How can a small helical protein hold a surface that is strongly acidic yet dotted with aromatic rings and greasy patches? That is the problem posed by this target, a CbrC family protein from Eubacteriales. Acidic side chains invite lysine and arginine, but a charged group pressed against a nonpolar patch must give up water, and a nonpolar one beside an acid leaves the charge unanswered. Structures and binding effects alike are evaluated in silico, by a model of the interface, and nothing here is measured; whether any of these designs really binds is unknown.

Target sequence: MIEKDDWRLRDDVEYLKNKEINPTDGEEITQYAKHLKKCIFCWEEVQDTPHQWWFIPEDLSCCICEECYNDFKELFNWKELDGYDIEWSQGDVKG

The binder is a 93-residue bundle of three helices.

Starting design: NLLGNLSPKEAEKLIKFLERFIEFLKKLADIVKEIEKKFGSKRIHYLREQIGKLIRKSRFAILALRVDPNSEIAQESVISVIETTIEVIEYYN

The predicted pose of the binder on its target:
């Protein structure tokens, strides 16, 4: 359970409530979207590794690391766009 | 601009193409997974990996196109889908 006073919960992340959030990997971010180098919640730097997922709102305004996505998905009411796509990506990468 | 300036109609057609491409890739992935169960070859495993990669790249390209079809992000991500597709085809030649 995430506390309401969690240090990651700032005013600049409130706009993400009820947004559609899409999974991606670090390759797309590191190669094509250099302005999204850090997780908006915890400032973890984006890594292009096959074992780590990253999450992006539809407007490409920020990125979200996997830990923060899982910590905040219920508080921010994030719905997965397509469970099939997420399941396939994780399975195929490990494959 | 690597693809030239895309009109709104051209961008919409490209997004719809990528959505259909993703659906095709999902169906192909199901078939390849069944073949891999029966034959278990390294070449089949590579194909399954590349299908997953193409699905992710195509989805990222769709998002970037929706934000701004003429941005560097959108243009480069679409080109990446094309280049990866060609690479897979050439691997099997």
């Amino acid at each position: 359970m995430i506390e309401k006073d969690d240090w990651r919960l700032r005013d600049d992340v409130e706009y993400l409530k009820n947004k559609e959030i899409n999974p991606t990997d670090g390759e797309e971010i590191t190669q094509y979207a250099k302005h999204l180098k850090k997780c908006i919640f915890c400032w973890e730097e984006v890594q292009d590794t096959p074992h780590q997922w990253w999450f992006i709102p539809e407007d490409l305004s920020c990125c979200i690391c996997e830990e923060c996505y899982n910590d905040f998905k219920e508080l921010f009411n994030w719905k997965e766009l397509d469970g099939y796509d997420i399941e396939w990506s994780q399975g195929d990468v490990k494959g | 601009n690597l693809l030239g300036n895309l009109s709104p109609k051209e961008a919409e057609k490209l997004i719809k193409f990528l959505e259909r491409f993703i659906e095709f890739l999902k169906k192909l992935a199901d078939i390849v997974k069944e073949i891999e169960k029966k034959f278990g070859s390294k070449r089949i495993h590579y194909l399954r990996e590349q299908i997953g990669k193409l699905i992710r790249k195509s989805r990222f390209a769709i998002l970037a196109l929706r934000v701004d079809p003429n941005s560097e992000i959108a243009q480069e991500s679409v080109i990446s889908v094309i280049e990866t597709t060609i690479e897979v085809i050439e691997y099997y030649n």

In its modelled complex, helix 1 places K26 in a salt bridge with the target's D82. Helix 2 runs through the center: R56 pairs with the target's D25, K57 with E27 and E28, and R59 with D85, while F60, L63 and V67 cover a less polar stretch that includes I56 and L60. Helix 3 brings I73, E76 and S80 up to the target's Y32. Each variant below is compared with the best design so far, which at first is this one.

The first variant carries two helix 2 substitutions, F60M and V67H. It is predicted to bind more weakly, and the starting design stays in place. Before the change, F60 lies against the target's E28, Y32 and I56, and V67 against D59 and L60. The model finds no reliable placement for the variant, so its new contacts cannot be read. Swapping an aromatic ring for a flexible chain and a nonpolar side chain for a more polar one may both cost something, but the pair cannot be separated.

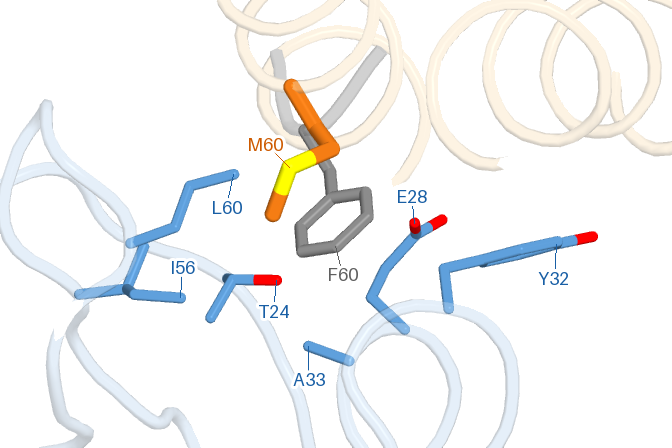
Close-up of F60M, with the old side chain gray, the new one orange and the target's residues, including E28, Y32 and I56, in blue. These views use one predicted model apiece and draw its polar contacts as dashes; the text follows the consensus of the predictions, so the two can differ.

Next comes a single substitution in helix 3, E76M. It is favored by the calculation, and the variant becomes the best design so far. Both side chains touch the target's Y32, so the position keeps its partner while its character changes from charged to nonpolar. Methionine probably suits the tyrosine ring better than a carboxylate does. Elsewhere, the binder's D30 now touches Y84, and R56 gains a hydrogen bond to the backbone of D85.

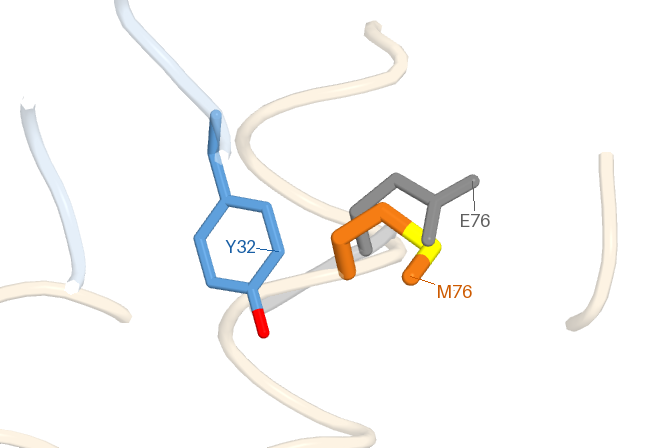
Close-up of E76M beside the target's Y32.

One helical turn or so away, S77L is tested alone. The substitution is predicted to be deleterious and is not kept. S77 has no steady partner on the target, whereas L77 reaches Y32. The binder's K57 also gains contact with E28 but loses its salt bridge with E27, and F60 picks up L60. On balance these contacts do not clearly account for the result: a new touch on an aromatic ring is evidently not enough by itself.

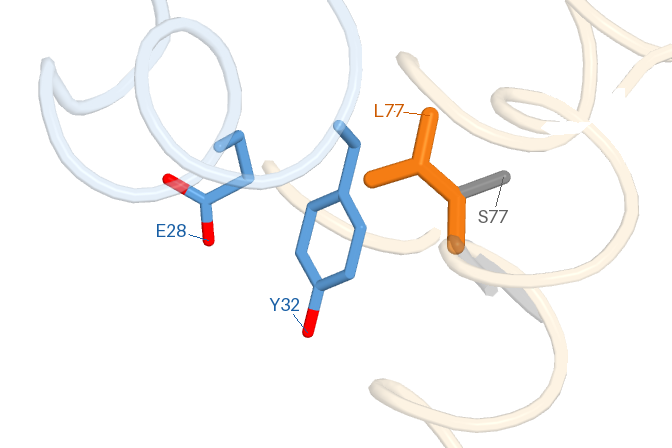
Close-up of S77L near the target's E28 and Y32.

L63R then puts a positive charge in the middle of helix 2. It is predicted to destabilize the complex strongly, so the best design so far is unchanged. L63 rests against the target's N22, I56, E58 and L60, a mixed pocket with one acid in it. No trustworthy placement emerges for R63. The likely problem is a long, charged side chain where much of the surroundings is nonpolar; the nearby E58 does not appear to make up for it.

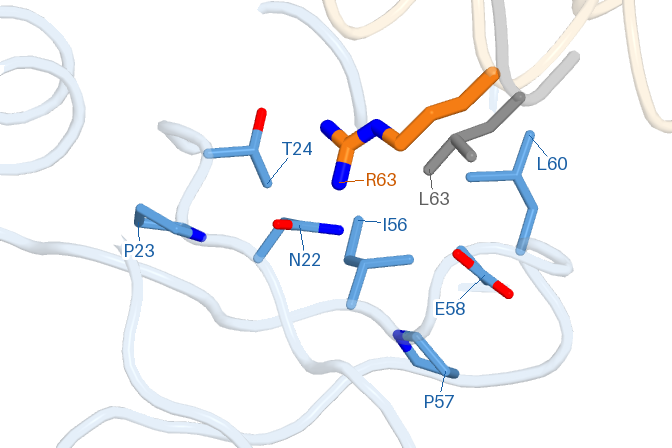
Close-up of L63R among the target's N22, I56, E58 and L60.

Four substitutions arrive together in the next variant: F60N, L63K and V67T in helix 2, and S80I in helix 3. Predicted affinity is much lower, and the variant is dropped. In the best design so far, F60 touches E28 and I56, L63 touches N22, I56, E58 and L60, and V67 covers D59 and L60; S80 only grazes E27, E28 and Y32. The variant has no dependable pose. Three nonpolar side chains in helix 2 become polar or charged at once, which plausibly weakens the greasy part of the interface, though no single change can be blamed.

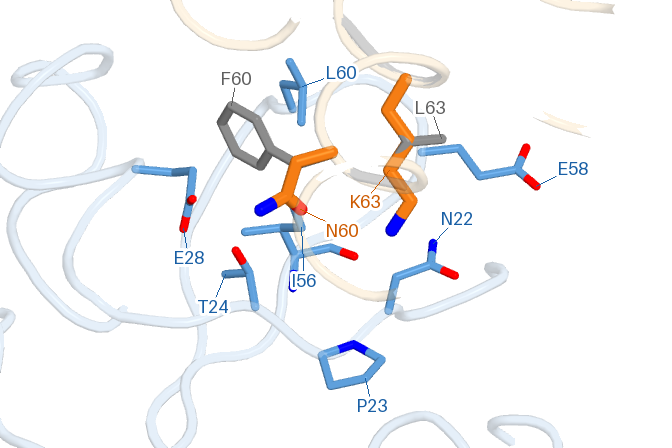
Close-up of L63K and F60N, with the variant laid onto the earlier design's pose, near the target's I56, E58 and L60.

Another group of four falls entirely in helix 2: R48Q, E49D, I55V and R56E. The calculation disfavors it heavily, and nothing is carried forward. R48 starts out against W88 and in a salt bridge with D92. R56 is busier still, pairing with D25, touching W53 and D85, and hydrogen bonding to S89 and to the backbone of D85. E49 and I55 make only light contact. The variant's own contacts cannot be trusted, but R56E reverses a charge that faces target acids, so repulsion is a reasonable suspicion within this inseparable set.

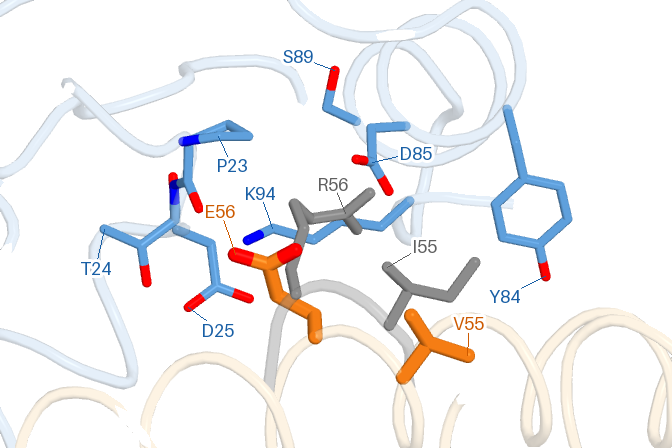
Close-up of R56E and I55V near the target's D25, Y84, D85 and S89.

Back in helix 3, I73M is a lone substitution. It is predicted to bind more tightly and becomes the best design so far. I73 touches only the target's A33; M73 keeps that contact and adds H35 and L60. The longer, flexible side chain probably covers more of this surface. The binder's F60 and S77 now also meet Y32. There are losses too: the binder's K33 leaves W88, R56 gives up its hydrogen bond to the D85 backbone, and L63 no longer touches I56.

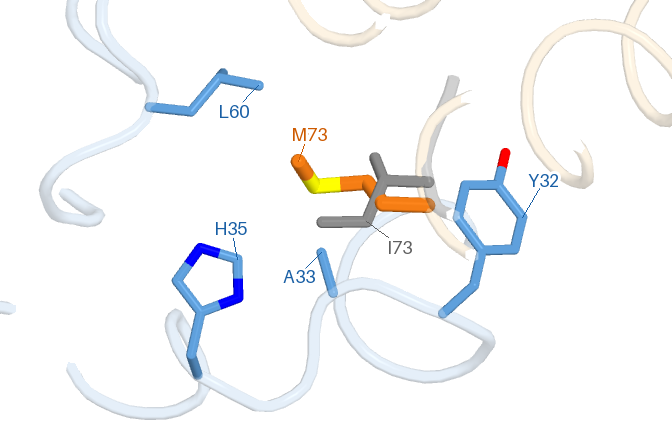
Close-up of I73M near the target's Y32, A33, H35 and L60.

K57R and F60M, neighbors in helix 2, are tried as a pair. The variant is predicted to be far weaker and is set aside. K57 pairs with E27 and E28; R57 pairs with D25 and E27 instead, leaving E28. F60 touches E28, Y32, I56 and L60, while M60 keeps E28 and I56, gains T24 and loses the other two. The binder's M73 also comes away from H35, and S77 from Y32. Loss of the aromatic ring may contribute, but the two substitutions are not told apart.

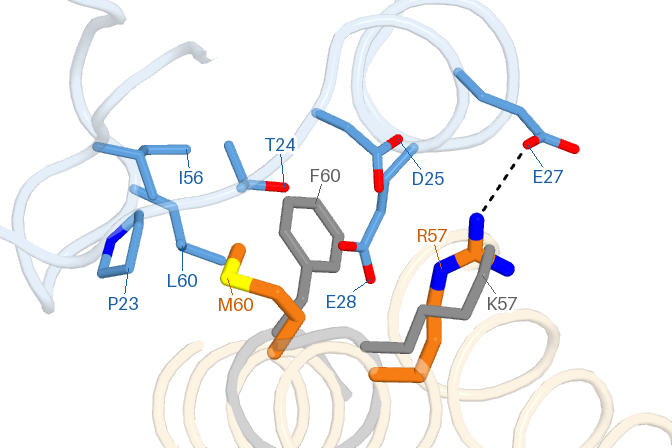
Close-up of F60M and K57R near the target's D25, E27, E28 and I56.

The following variant combines K26R in helix 1 with E49M, R56K and R59M in helix 2. It is strongly disfavored by the calculation, and the best design so far stands. K26 pairs with D82 and touches Y84; R56 pairs with D25 and lies against T24 and W53; R59 pairs with D85 and touches N22; E49 is marginal. No firm pose is available for the variant. K26R and R56K preserve positive charge, whereas R59M removes one near D85, which may matter, but the group hides each individual effect.

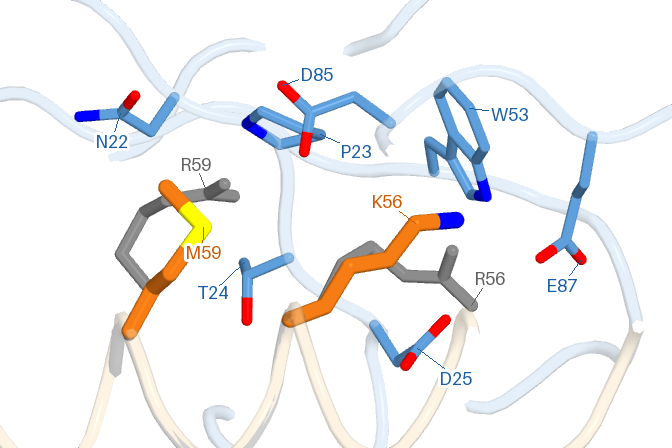
Close-up of R56K and R59M, with the variant laid onto the earlier design's pose, near the target's N22, D25, W53 and D85.

L63N in helix 2 is paired with Y92F near the end of helix 3. Together they are predicted to be beneficial, and both are carried forward. N63 keeps the two contacts L63 has at this stage, with the target's E58 and L60. Residue 92 has no steady target contact before or after. A compact, polar but uncharged side chain may sit comfortably beside E58, although Y92F could also contribute. The binder's I55 gains D82 and F60 gains T24, while K26 leaves Y84 and S80 leaves Y32.

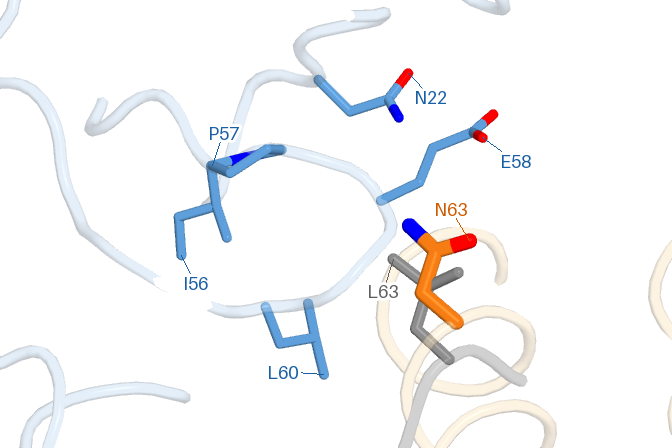
Close-up of L63N near the target's N22, E58 and L60.

S77L returns, alone again but in a changed background. This time it is predicted to be strongly deleterious, and S77 is retained. Both the serine and the leucine touch Y32, so the direct contact offers little explanation. Around it, M73 gains Y32, but F60 loses that same ring and K57 loses its salt bridge with E27. Perhaps the bulkier leucine disturbs its neighbors; the contacts do not prove it.

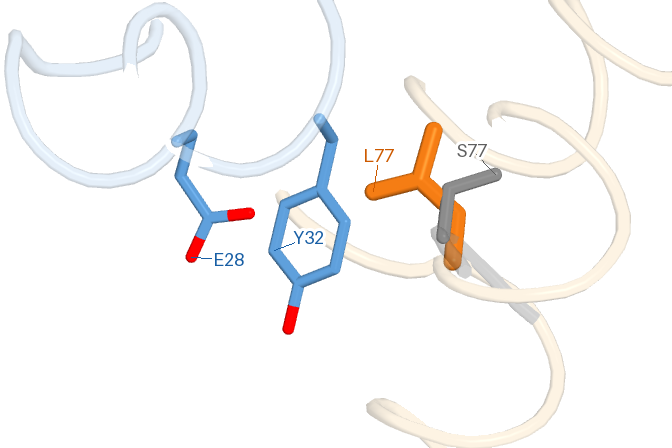
Close-up of S77L near the target's E28 and Y32, in the later background.

F60L tests the central aromatic position by itself. It is predicted to destabilize the complex severely and is not adopted. F60 touches T24, E28, Y32, I56 and L60; L60 of the binder keeps only faint contact with the target's E28, Y32 and L60. M73 and S80 both gain Y32, yet S77 loses it and K57 loses its salt bridge with E27. The smaller, non-aromatic side chain probably fills this site poorly.

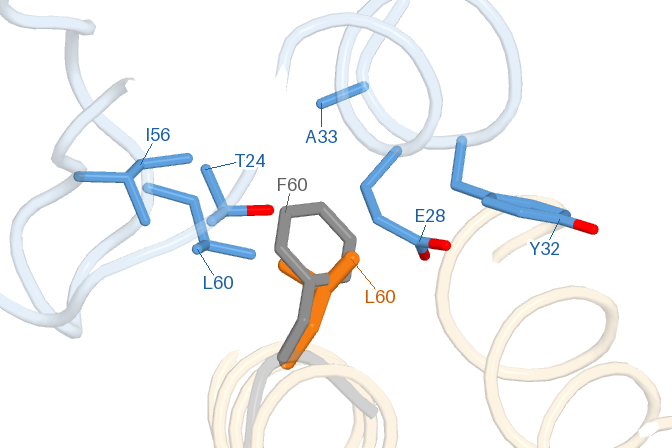
Close-up of F60L among the target's T24, E28, Y32, I56 and L60.

Four substitutions now enter at once: H45R and V67I in helix 2, and S77L and S80D in helix 3. Predicted affinity is higher, and the whole set joins the best design so far. R45 forms a salt bridge with D92, which H45 only brushes. I67 keeps V67's contact with D59 and adds L60. L77 touches Y32, as S77 does. D80 hydrogen bonds to Y32 and lies against it, though close to the like charge of E28. Meanwhile K57 loses E27, F60 loses Y32 and M73 loses H35. The added opposite charge at position 45 is one plausible benefit, but the credit belongs to the group.

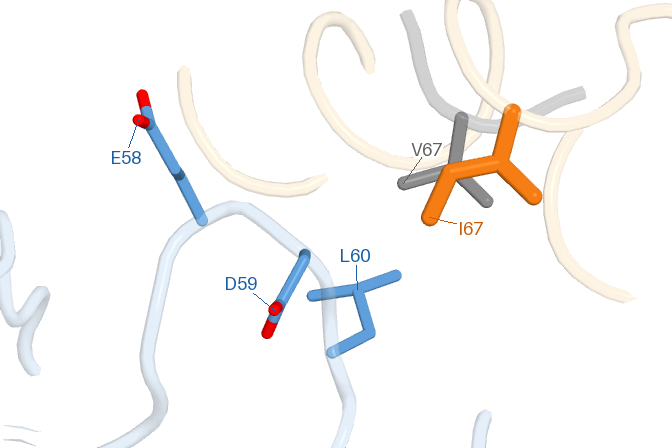
Close-up of V67I near the target's E58, D59 and L60.

R56L is a single substitution at the heart of helix 2. It is predicted to weaken binding greatly, so R56 stays. The arginine forms salt bridges with D25, E28 and E87 and rests against P23 and W53, despite having the target's K94 nearby. The variant's pose is too uncertain to interpret. Leucine can still offer nonpolar contact but cannot answer the acids, which is the probable reason for the loss.

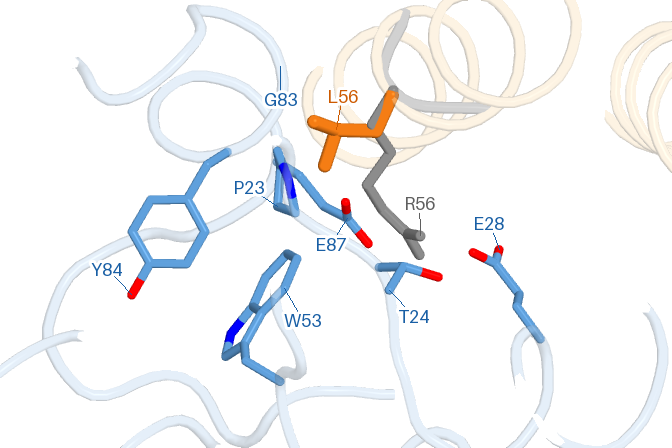
Close-up of R56L, with the variant laid onto the earlier design's pose, near the target's P23, E28, W53 and E87.

In helix 1, K26H replaces a lysine that both touches D82 and pairs with it. Binding is predicted to be weaker, and the lysine is kept. H26 still touches D82, but the salt bridge is gone. Histidine is often uncharged near neutral pH, so it is likely a less dependable partner for an acid.

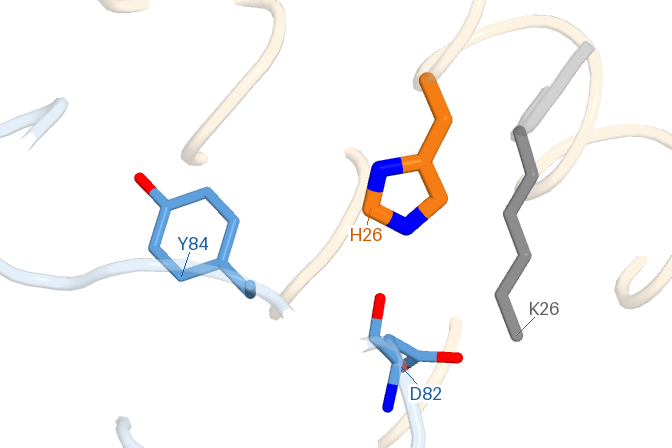
Close-up of K26H near the target's D82 and Y84.

I55M changes one nonpolar residue in helix 2 for another. The calculation nonetheless disfavors it strongly, and I55 remains. Isoleucine touches the target's G83; methionine touches Y84 instead, and the modelled pose shifts. The longer side chain may not fit where the helix comes close to the target, though the contacts alone do not settle the matter.

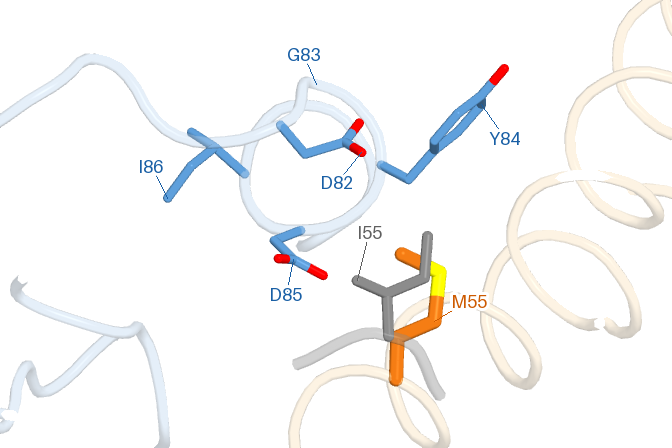
Close-up of I55M near the target's G83, Y84 and I86.

Position 26 is tested again with K26E. The variant is predicted to bind far more weakly and is rejected. K26 touches D82 and forms a salt bridge with it; E26 has no steady target contact at all. Reversing the charge puts an acid where the target already has one, so repulsion is the likely cause.

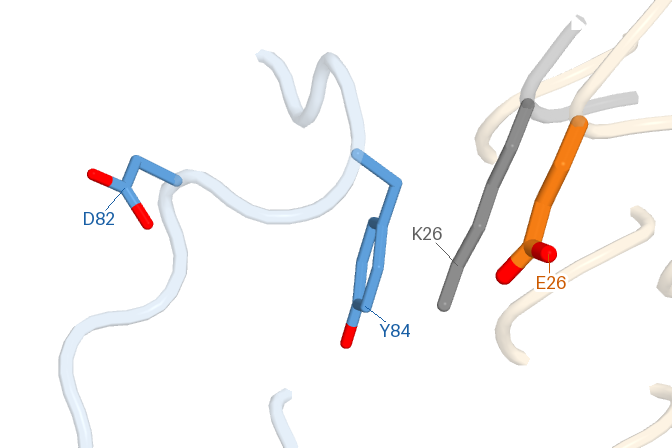
Close-up of K26E near the target's D82 and Y84.

F60I keeps position 60 nonpolar but removes its ring. It is predicted to be highly deleterious, and F60 is retained. The phenylalanine now touches T24, I56 and L60, while the isoleucine keeps only T24. A smaller side chain without the aromatic face probably leaves this patch undercovered.

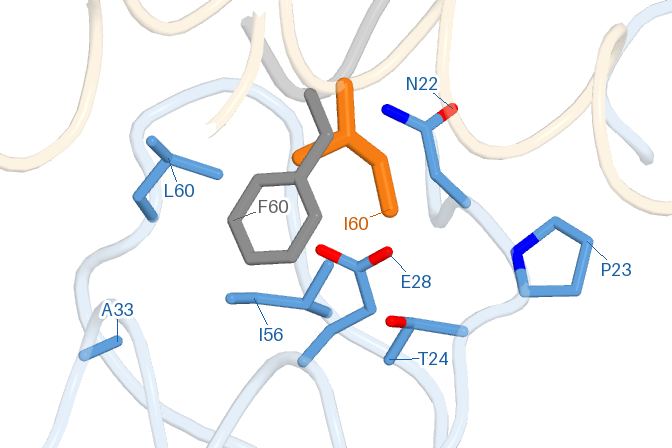
Close-up of F60I near the target's T24, I56 and L60.

Four substitutions are then combined: K26H in helix 1, with R56P, F60N and I67K in helix 2. The complex is predicted to be strongly destabilized, and the best design so far is unchanged. The variant alters K26's pairing with D82, R56's salt bridges with D25, E28 and E87, F60's contacts with T24, I56 and L60, and I67's hold on D59 and L60. Its own pose is unreliable. Proline commonly disrupts helices, which may add to the damage, but the shares cannot be divided.

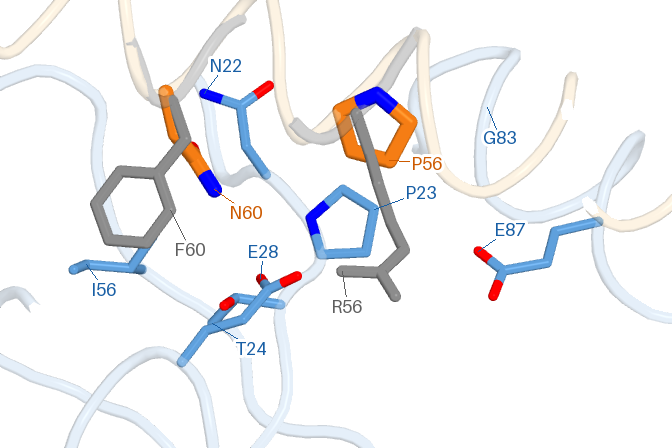
Close-up of R56P and F60N, with the variant laid onto the earlier design's pose, near the target's P23, E28, I56 and E87.

With all the variants considered, the best overall is the design that took in H45R, V67I, S77L and S80D on top of E76M, I73M, L63N and Y92F. It is predicted to bind far more tightly than the starting design.

Final design: NLLGNLSPKEAEKLIKFLERFIEFLKKLADIVKEIEKKFGSKRIRYLREQIGKLIRKSRFAINALRIDPNSEMAQMLVIDVIETTIEVIEYFN

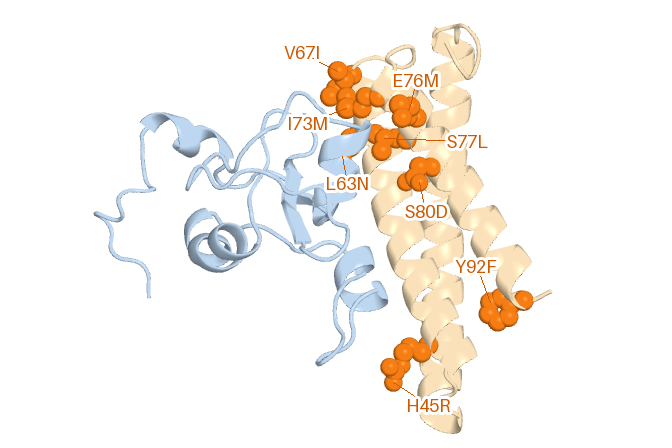
The whole final complex, with the target pale blue, the binder pale orange and the side chains that differ from the start shown as orange spheres.

What the predictions favor is a binder that answers the target's acids with well-placed positive charge and covers its nonpolar patches with side chains of the right shape. At position 26, lysine is preferred for D82: histidine and glutamate both lose when tested alone, while arginine appears only within a losing group. At position 56, arginine serves D25, E28 and E87 while resting against P23 and W53. Leucine fails there alone; glutamate, lysine and proline fail only in company, so their separate costs are unknown. R45, facing D92, looks promising but arrives with three other changes.

Between these charges, position 60 calls for phenylalanine near T24, I56 and L60. Leucine and isoleucine are poor substitutes on their own, and the variants with methionine or asparagine also lose. Position 55 favors isoleucine over methionine. Position 63, beside E58 and L60, disfavors arginine, while asparagine is accepted together with Y92F. Position 67 seems to want a nonpolar, branched side chain over D59 and L60, although every test there is part of a group.

On helix 3, methionine is favored at positions 73 and 76, where it meets Y32 and, at 73, also A33 and L60. Positions 77 and 80 call for more caution: S77L loses twice alone yet belongs to a winning group, as does S80D, so the value of either depends on context or remains unresolved. The things to avoid are acids facing D82, loss of the arginine at 56, loss of the ring at 60, and a charged arginine at 63. A new contact is no guarantee of a better predicted complex.